User: What is the target, and where does the binder sit on it? Here are the starting sequences.

Target: MSVDVGRVHVRLLPREFEKIAVVDRGAVVDFELEIGPLTLKLRRVRVAGALTGVERRGSMVEALLSDGVSSARVRAWNQAADALLGLKQGEFVEVLGNLRVYRGELYVAASVVRRIGSEGFNAYVKLLERDRRVLSALHARKEESGPQPVPTR

Starting binder: NLEELKKEFEKLLKSANPKYASLSEKFIKLLKENAKPEEYVKVLEEYEKELGKPNDFADLVKIAFAMAENPEDFFDFLVFFGKRRLQ

Folding the sequences together gives this model.
């Protein structure tokens, strides 16, 4: 079942970024993530992790957020770039932004950068798990109340 | 059916936790206007701008809109979440 959640900043872990399918449709690029029976069409995301790399590239700052398994790439400009540069390596950070692809590299174009600490990261994971239970509950409810084939006998 | 679901949602809005009073008033207005589901999402996005932060119930409504195939589904999902989160 395909669901367009592009209006929601969907919570992700860095390890989930490798599972995002980048679908080139010519004029647009779609980002899709499979969660059980659902295929989510993503646009906005949240991602949290430990800051493990920061590199300035002209007016852009690139950072990596790690969940201990994998890293998510974040790119920022202006105020968001300044926020990333103000953080220390190893700090837990939450980033809100849009998914983008450039030269085959998937990243988050950051609009909000927040320091959350290790307790904040634990809370983030619990909220992510809750989000997944909500999606599952709505899918189950829809299947229970959806149209059923009428028996011909 | 749709009208029964709208009436049930209105009851939930009127009995909602006071912290949702402003949002509940906006949604009650939309119910009176027979607004389409997409108008609820627009009102929520405006509401989030006024708050200056994301709202957990707003995310649920947006998910409900994304998963609904028709207005009846949408209001069914809103009643489901309203019972759990507006109290």
């Amino acid at each position: 079942m395909s669901v367009d959640v592009g209006r929601v900043h969907v919570r992700l872990l860095p390890r989930e970024f490798e599972k995002i399918a980048v679908v080139d449709r010519g004029a647009v690029v779609d980002f899709e993530l499979e969660i059980g029976p659902l295929t989510l069409k993503l646009r906005r995301v949240r991602v949290a992790g430990a800051l493990t790399g920061v590199e300035r590239r002209g007016s852009m700052v690139e950072a990596l957020l790690s969940d201990g398994v994998s890293s998510a790439r974040v790119r920022a400009w202006n105020q968001a770039a300044d926020a990333l540069l103000g953080l220390k390596q190893g700090e837990f950070v939450e980033v809100l932004g849009n998914l983008r692809v450039y030269r085959g590299e998937l990243y988050v174009a950051a609009s909000v950068v927040r320091r959350i600490g290790s307790e904040g990261f634990n809370a983030y994971v619990k909220l992510l798990e809750r989000d997944r239970r909500v999606l599952s509950a709505l899918h189950a409810r829809k299947e229970e109340s959806g149209p059923q084939p009428v028996p011909t006998r | 059916n749709l009208e029964e679901l709208k009436k049930e949602f209105e009851k939930l809005l009127k009995s909602a936790n006071p912290k949702y009073a402003s949002l509940s008033e906006k949604f009650i207005k939309l119910l009176k206007e027979n607004a389409k589901p997409e108008e609820y999402v627009k009102v929520l996005e405006e509401y989030e701008k006024e708050l200056g932060k994301p709202n957990d119930f707003a995310d649920l409504v947006k998910i409900a809109f994304a998963m609904a195939e028709n207005p009846e589904d949408f209001f069914d999902f809103l009643v489901f979440f309203g019972k759990r989160r507006l109290q």

Advisor: The target is an OB domain-containing protein from Thermofilum sp. Its site combines a helix, where hydrophobic V134 and L138 lie among basic R130, R141 and K142, with strand and loop residues such as V3, R7, V8, H9 and R46. The 87-residue minibinder faces it mainly with helices 4 and 5. All the structures and binding outcomes here are computed, and none is measured.

User: What does D73Q do in the first step?

Advisor: D73Q is predicted to strengthen binding greatly. In binder helix 5, the aspartate only grazes target K142, whereas glutamine rests against it. The longer, neutral side chain may simply reach the lysine better. This variant becomes the baseline, the best design so far, on which the next mutation is made and judged.

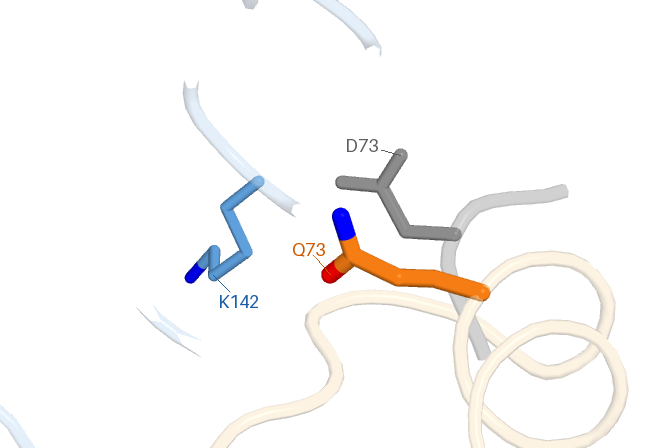
D73Q beside target K142, with the old side chain gray, the new one orange and target residues blue. The close-ups each come from a single predicted structure, whose polar contacts are dashed; some don't hold up in repeat predictions, and the text doesn't count them.

User: What about reversing a charge with R84E?

Advisor: R84E is predicted to be tolerated, leaving the baseline as it is. Neither side chain makes lasting contact with the target from this helix 5 position, which probably explains the indifference.

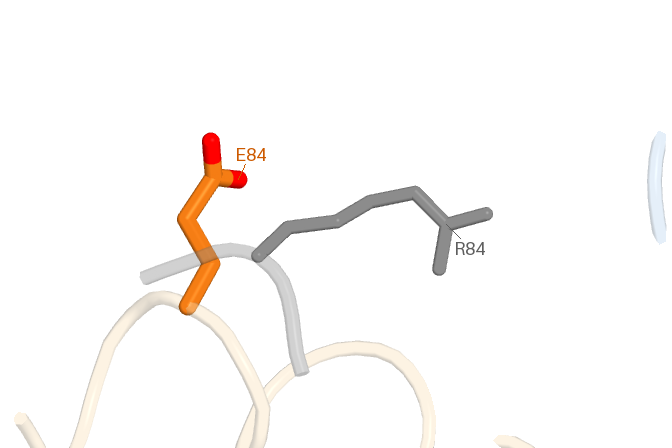
R84E, with no target residue near enough to draw.

User: And D56I?

Advisor: D56I is far inferior by the score and is dropped. The aspartate in binder helix 4 forms a salt bridge and a backbone hydrogen bond with target R130. With isoleucine, the binder adopts another pose, in which this residue meets target M1. That suggests the charge pair helps position the binder.

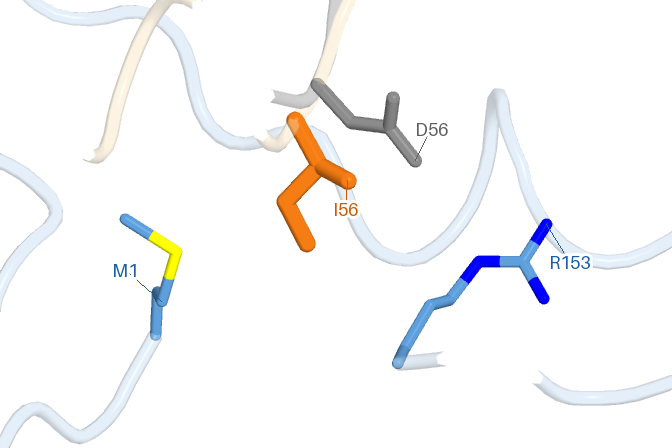
D56I with target M1 and R153, the old binder overlaid on the new pose.

User: How does F57L fare, next door?

Advisor: F57L is about level by the score, so the baseline keeps F57. Neither residue steadily engages the target, so removing the ring seems to cost the interface little.

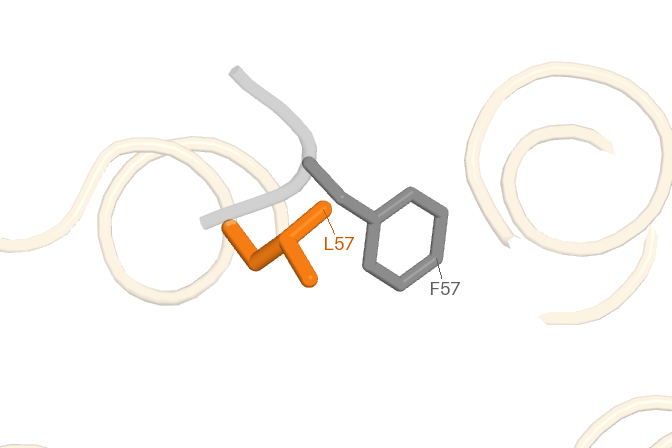
F57L, with no target residue within drawing range.

User: What happens with P54I+R84E+R85F?

Advisor: The predicted effect of P54I+R84E+R85F is positive, and all three join the baseline. In a binder loop, P54 only brushes target R11, R46 and R114, while I54 settles against target H9, R46 and L96. In helix 5, F85 replaces an arginine that sits close to the like-charged target R130, and lies against both R130 and V134. Binder E84 stays out of contact.

Elsewhere, binder D56, L60 and I63 gain packing with target L127, R130 and V8, respectively. Better hydrophobic contact and less repulsion are plausible causes, but this step cannot divide the credit.

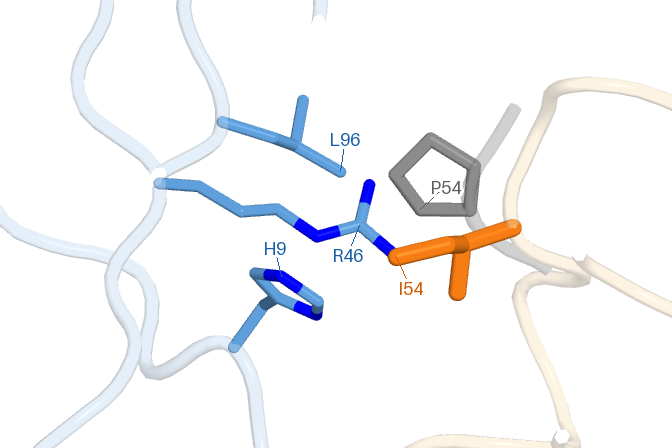
P54I with target H9, R46 and L96, the old binder overlaid on the new pose.

User: Does F80T change anything?

Advisor: F80T has a neutral predicted effect and is not kept. The helix 5 phenylalanine covers target A137, L138 and R141. Threonine touches only R141 but hydrogen-bonds to it, perhaps offsetting the lost packing.

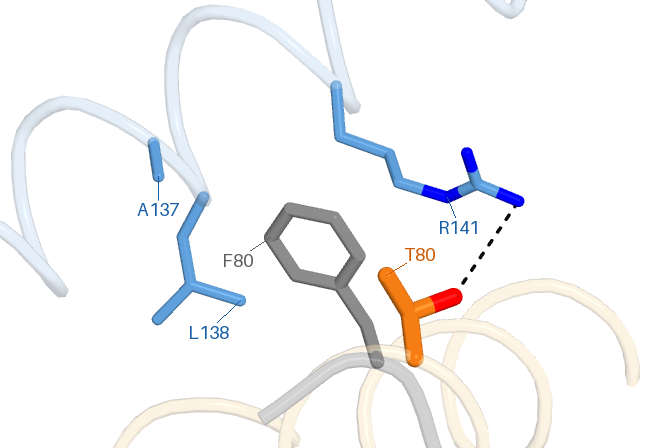
F80T with target A137, L138 and R141.

User: What does A66Y do?

Advisor: A66Y is predicted to be severely damaging, so A66 stays. The helix 4 alanine sits against target V5. Tyrosine instead contacts target R7 and V8 and hydrogen-bonds to R7, while binder V41 loses its contact with that arginine. The large ring may disturb the fit against this target loop.

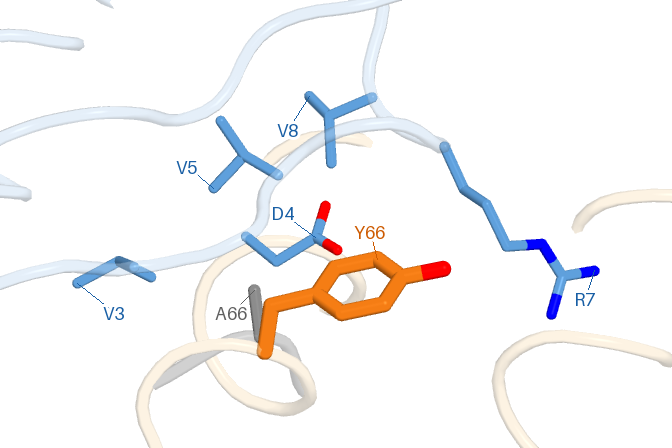
A66Y with target V3, D4, V5, R7 and V8.

User: And N1M+K62F+F77E?

Advisor: N1M+K62F+F77E is predicted to weaken binding sharply, and none is retained. Binder position 1 has no stable target contact either way. In helix 4, F62 removes a positive charge near target R44 and lies against target R7 and V8. In helix 5, F77 spans target L138, R141 and K142, whereas glutamate loses K142 and forms a salt bridge with R141. Placing a charge against the leucine may be costly, though the mutations are not separated here.

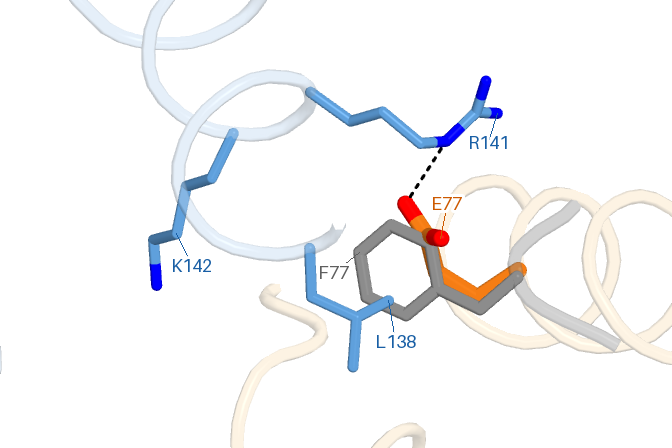
F77E with target L138, R141 and K142.

User: How about L51T+I54P+A64V?

Advisor: L51T+I54P+A64V is inferior by the score, and the baseline holds. Proline gives up the isoleucine's packing with target H9, R46 and L96, merely skimming R46. Binder V64 meets target L138 more fully than alanine does, and position 51 in helix 3 remains off the interface. The result fits a useful role for I54, without isolating it.

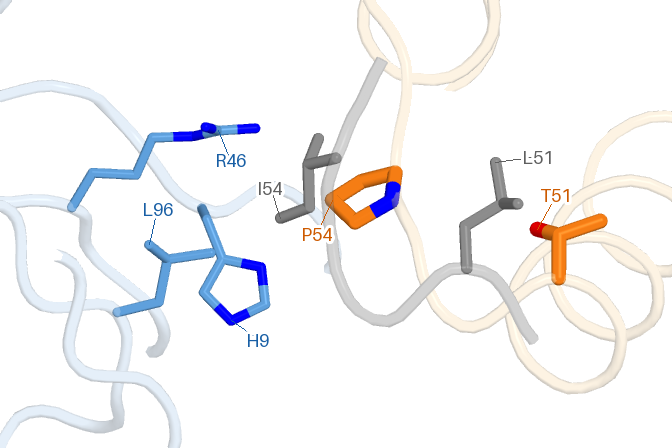
I54P and L51T with target H9, R46 and L96.

User: What comes of E69K?

Advisor: The predicted effect of E69K is negative, so it is set aside. This binder loop glutamate forms a salt bridge with target K142. Lysine still touches K142 but puts like charges together, and binder Q73 loses its contact there too. An acid appears to suit this spot.

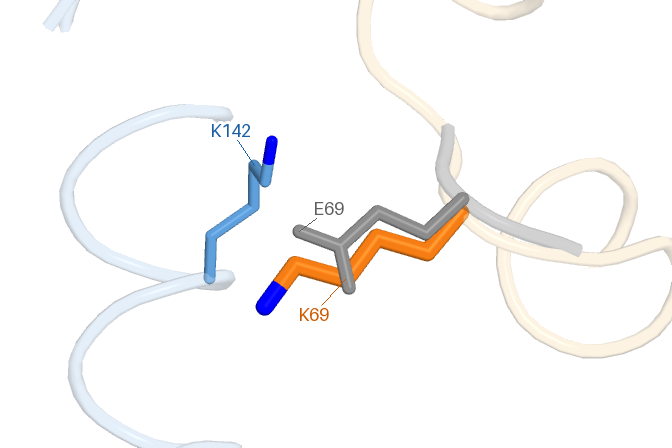
E69K with target K142.

User: What if the mutation is F77Y?

Advisor: F77Y is predicted to be tolerated, with no gain to carry forward. Tyrosine keeps the packing with target L138 and R141, although both it and binder Q73 lose touch with target K142. Preserving the aromatic ring may be enough.

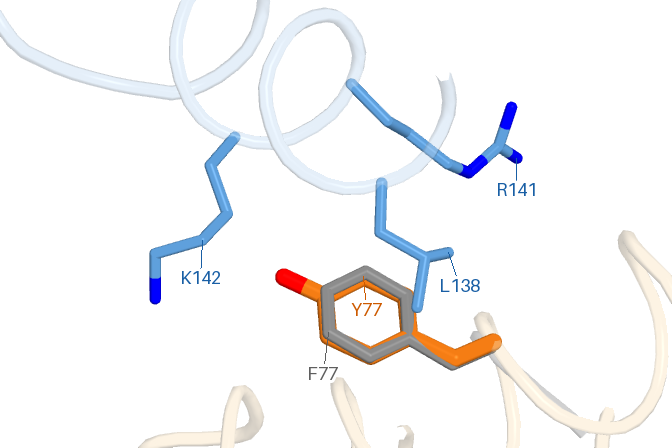
F77Y with target L138, R141 and K142.

User: And M67G?

Advisor: M67G is predicted to weaken binding greatly and is discarded. From helix 4, methionine reaches among target V3, L38, L138 and H139. Glycine retains only the backbone hydrogen bond to target K142, and binder F80 and F81 also lose target L138. Emptying this largely hydrophobic patch is the likely cost, and glycine may loosen the helix as well.

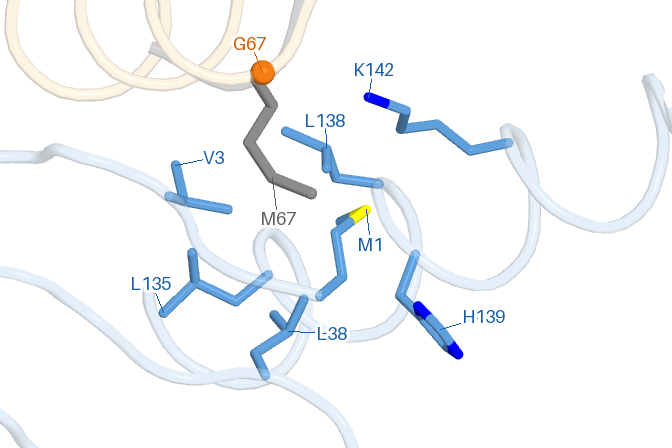
M67G with target residues including V3, L38, L138, H139 and K142.

User: How does F77L compare with the baseline?

Advisor: F77L is far inferior by the score, so F77 remains. Leucine contacts target L138 and R141 but not K142, and the salt bridge from binder E45 to target R44 disappears. Tyrosine also loses target K142 without penalty, so that loss cannot be the whole explanation. A broad, flat ring may fit here in a way that branched leucine cannot.

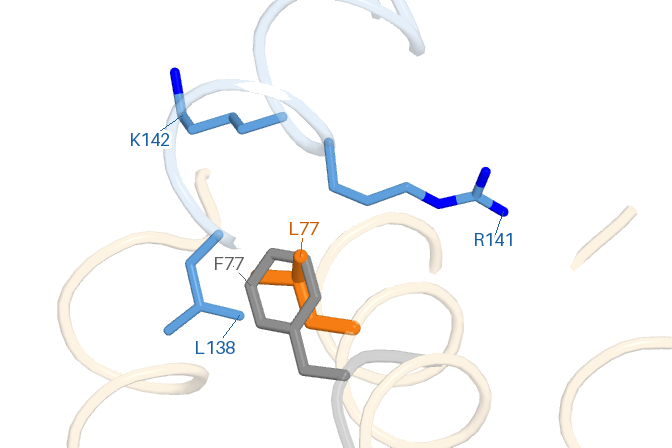
F77L with target L138, R141 and K142.

User: What about F80V?

Advisor: F80V leaves predicted binding about the same and is not adopted. Valine keeps target R141 while giving up A137 and L138. Together with F80T, this suggests that the ring at binder position 80 is dispensable.

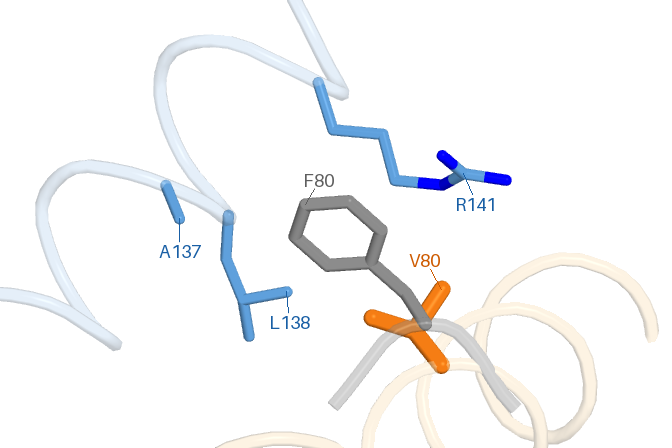
F80V with target A137, L138 and R141.

User: What is the effect of V41E?

Advisor: V41E is predicted to be damaging, and the baseline keeps valine. Both residues lie against target R7 from helix 3, and glutamate adds a salt bridge to it. The contacts do not explain the decline.

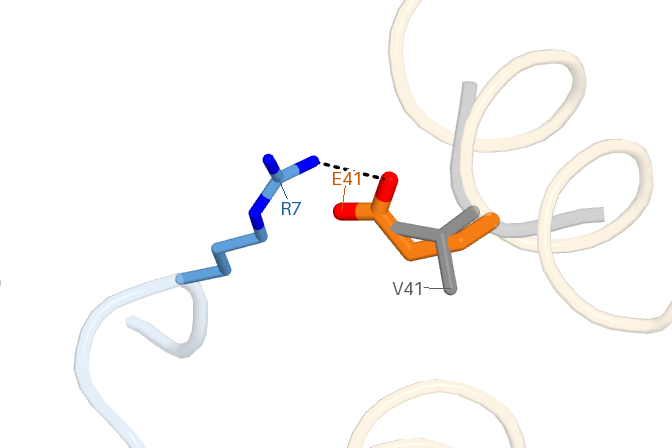
V41E with target R7.

User: And F81K?

Advisor: F81K is predicted to be advantageous and enters the baseline. The helix 5 phenylalanine rests on target V134 and L138, whereas lysine only skims target A137 and L138. Binder D56 gains a salt bridge with target R130 but loses its backbone hydrogen bond there and its contact with target L127. Binder L60 also loses target R130. These shifts do not clearly explain the gain, since the same salt bridge appears in variants that fare worse.

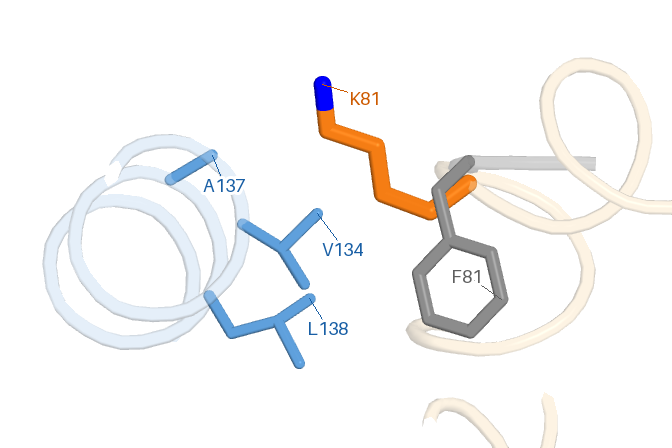
F81K with target V134, A137 and L138.

User: What does D56H do?

Advisor: D56H has a strongly negative predicted effect and is rejected. In this baseline, the aspartate pairs with target R11 and R130. Histidine instead meets target M1, L138, R141 and E143 in a different pose. As with isoleucine, removing the acid seems to release an anchor.

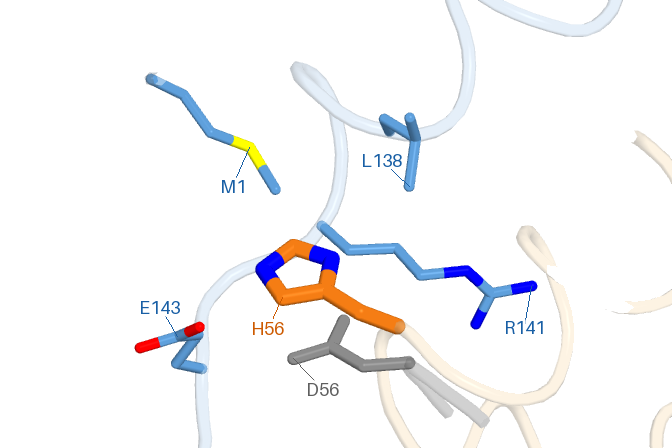
D56H with target M1, L138, R141 and E143, the old binder overlaid on the new pose.

User: How does K62E+E69D+F85L fare?

Advisor: K62E+E69D+F85L is roughly equal by the score, so the baseline stands. Binder E62 still lies against target R7 and V8, shedding both the like-charge pairing with target R44 and a hydrogen bond to the R7 backbone. Binder D69 preserves the salt bridge to target K142, and L85 keeps target R130 but loses V134. Gains and losses may cancel, or each may be small.

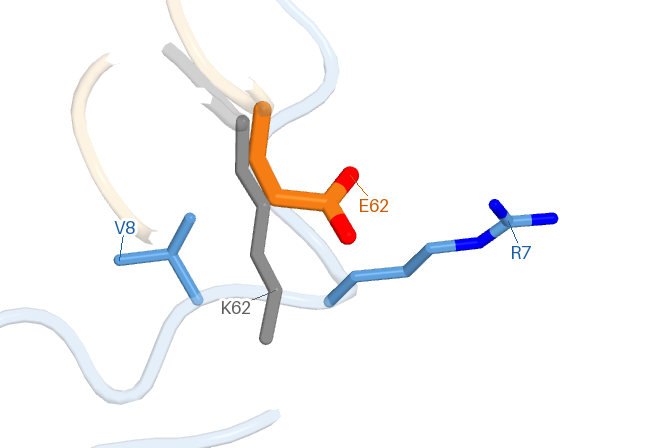
K62E with target R7 and V8.

User: And A66W+D76W+F77L?

Advisor: A66W+D76W+F77L is predicted to be highly damaging and is not kept. In the baseline, A66 grazes target V3 and D4, D76 forms a salt bridge with target R141, and F77 covers target L138, R141 and K142. The variant cannot be placed reliably on the target, so its contacts are unknown. The earlier A66Y and F77L results make both positions suspects, but D76W is never tested alone.

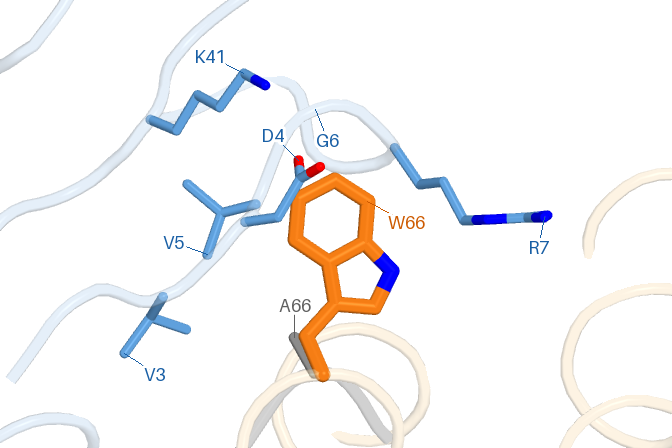
A66W with target V3, D4, V5, G6, R7 and K41, the variant overlaid on the earlier design's pose.

User: Which design ranks highest overall?

Advisor: The design carrying P54I+D73Q+F81K+R84E+R85F does. It is far superior to the start by the score, and its interface is predicted with confidence.

Its sequence: NLEELKKEFEKLLKSANPKYASLSEKFIKLLKENAKPEEYVKVLEEYEKELGKINDFADLVKIAFAMAENPEQFFDFLVFKGKEFLQ

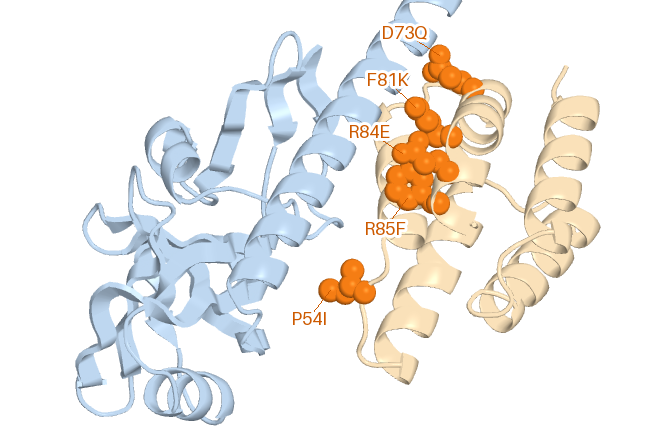
The whole final complex, with the target pale blue, the binder pale orange and side chains that differ from the start as orange spheres.

User: What does this target want from a binder?

Advisor: The predictions favor a hydrophobic center bordered by well-placed acids. At the center, binder M67 supplies a long nonpolar side chain against target V3, L138 and H139, and position 77 needs an aromatic ring over target L138 and R141. Around them, the predictions favor binder D56 facing target R11 and R130, an acid at 69 facing target K142, and glutamine over aspartate at 73.

Hydrophobic binder residues I54, near target H9, and F85, near target R130 and V134, look useful, though the evidence comes only from combined mutations. Lysine is favored over phenylalanine at binder position 81 for unclear reasons, while 57, 80 and 84 accept the substitutions tried.

In the binder, the predictions argue against replacing D56, adding a bulky ring at 66, removing the side chain at 67, or placing lysine at 69 or leucine at 77. They also disfavor glutamate at 41, so even on this basic surface an extra salt bridge does not guarantee stronger predicted binding.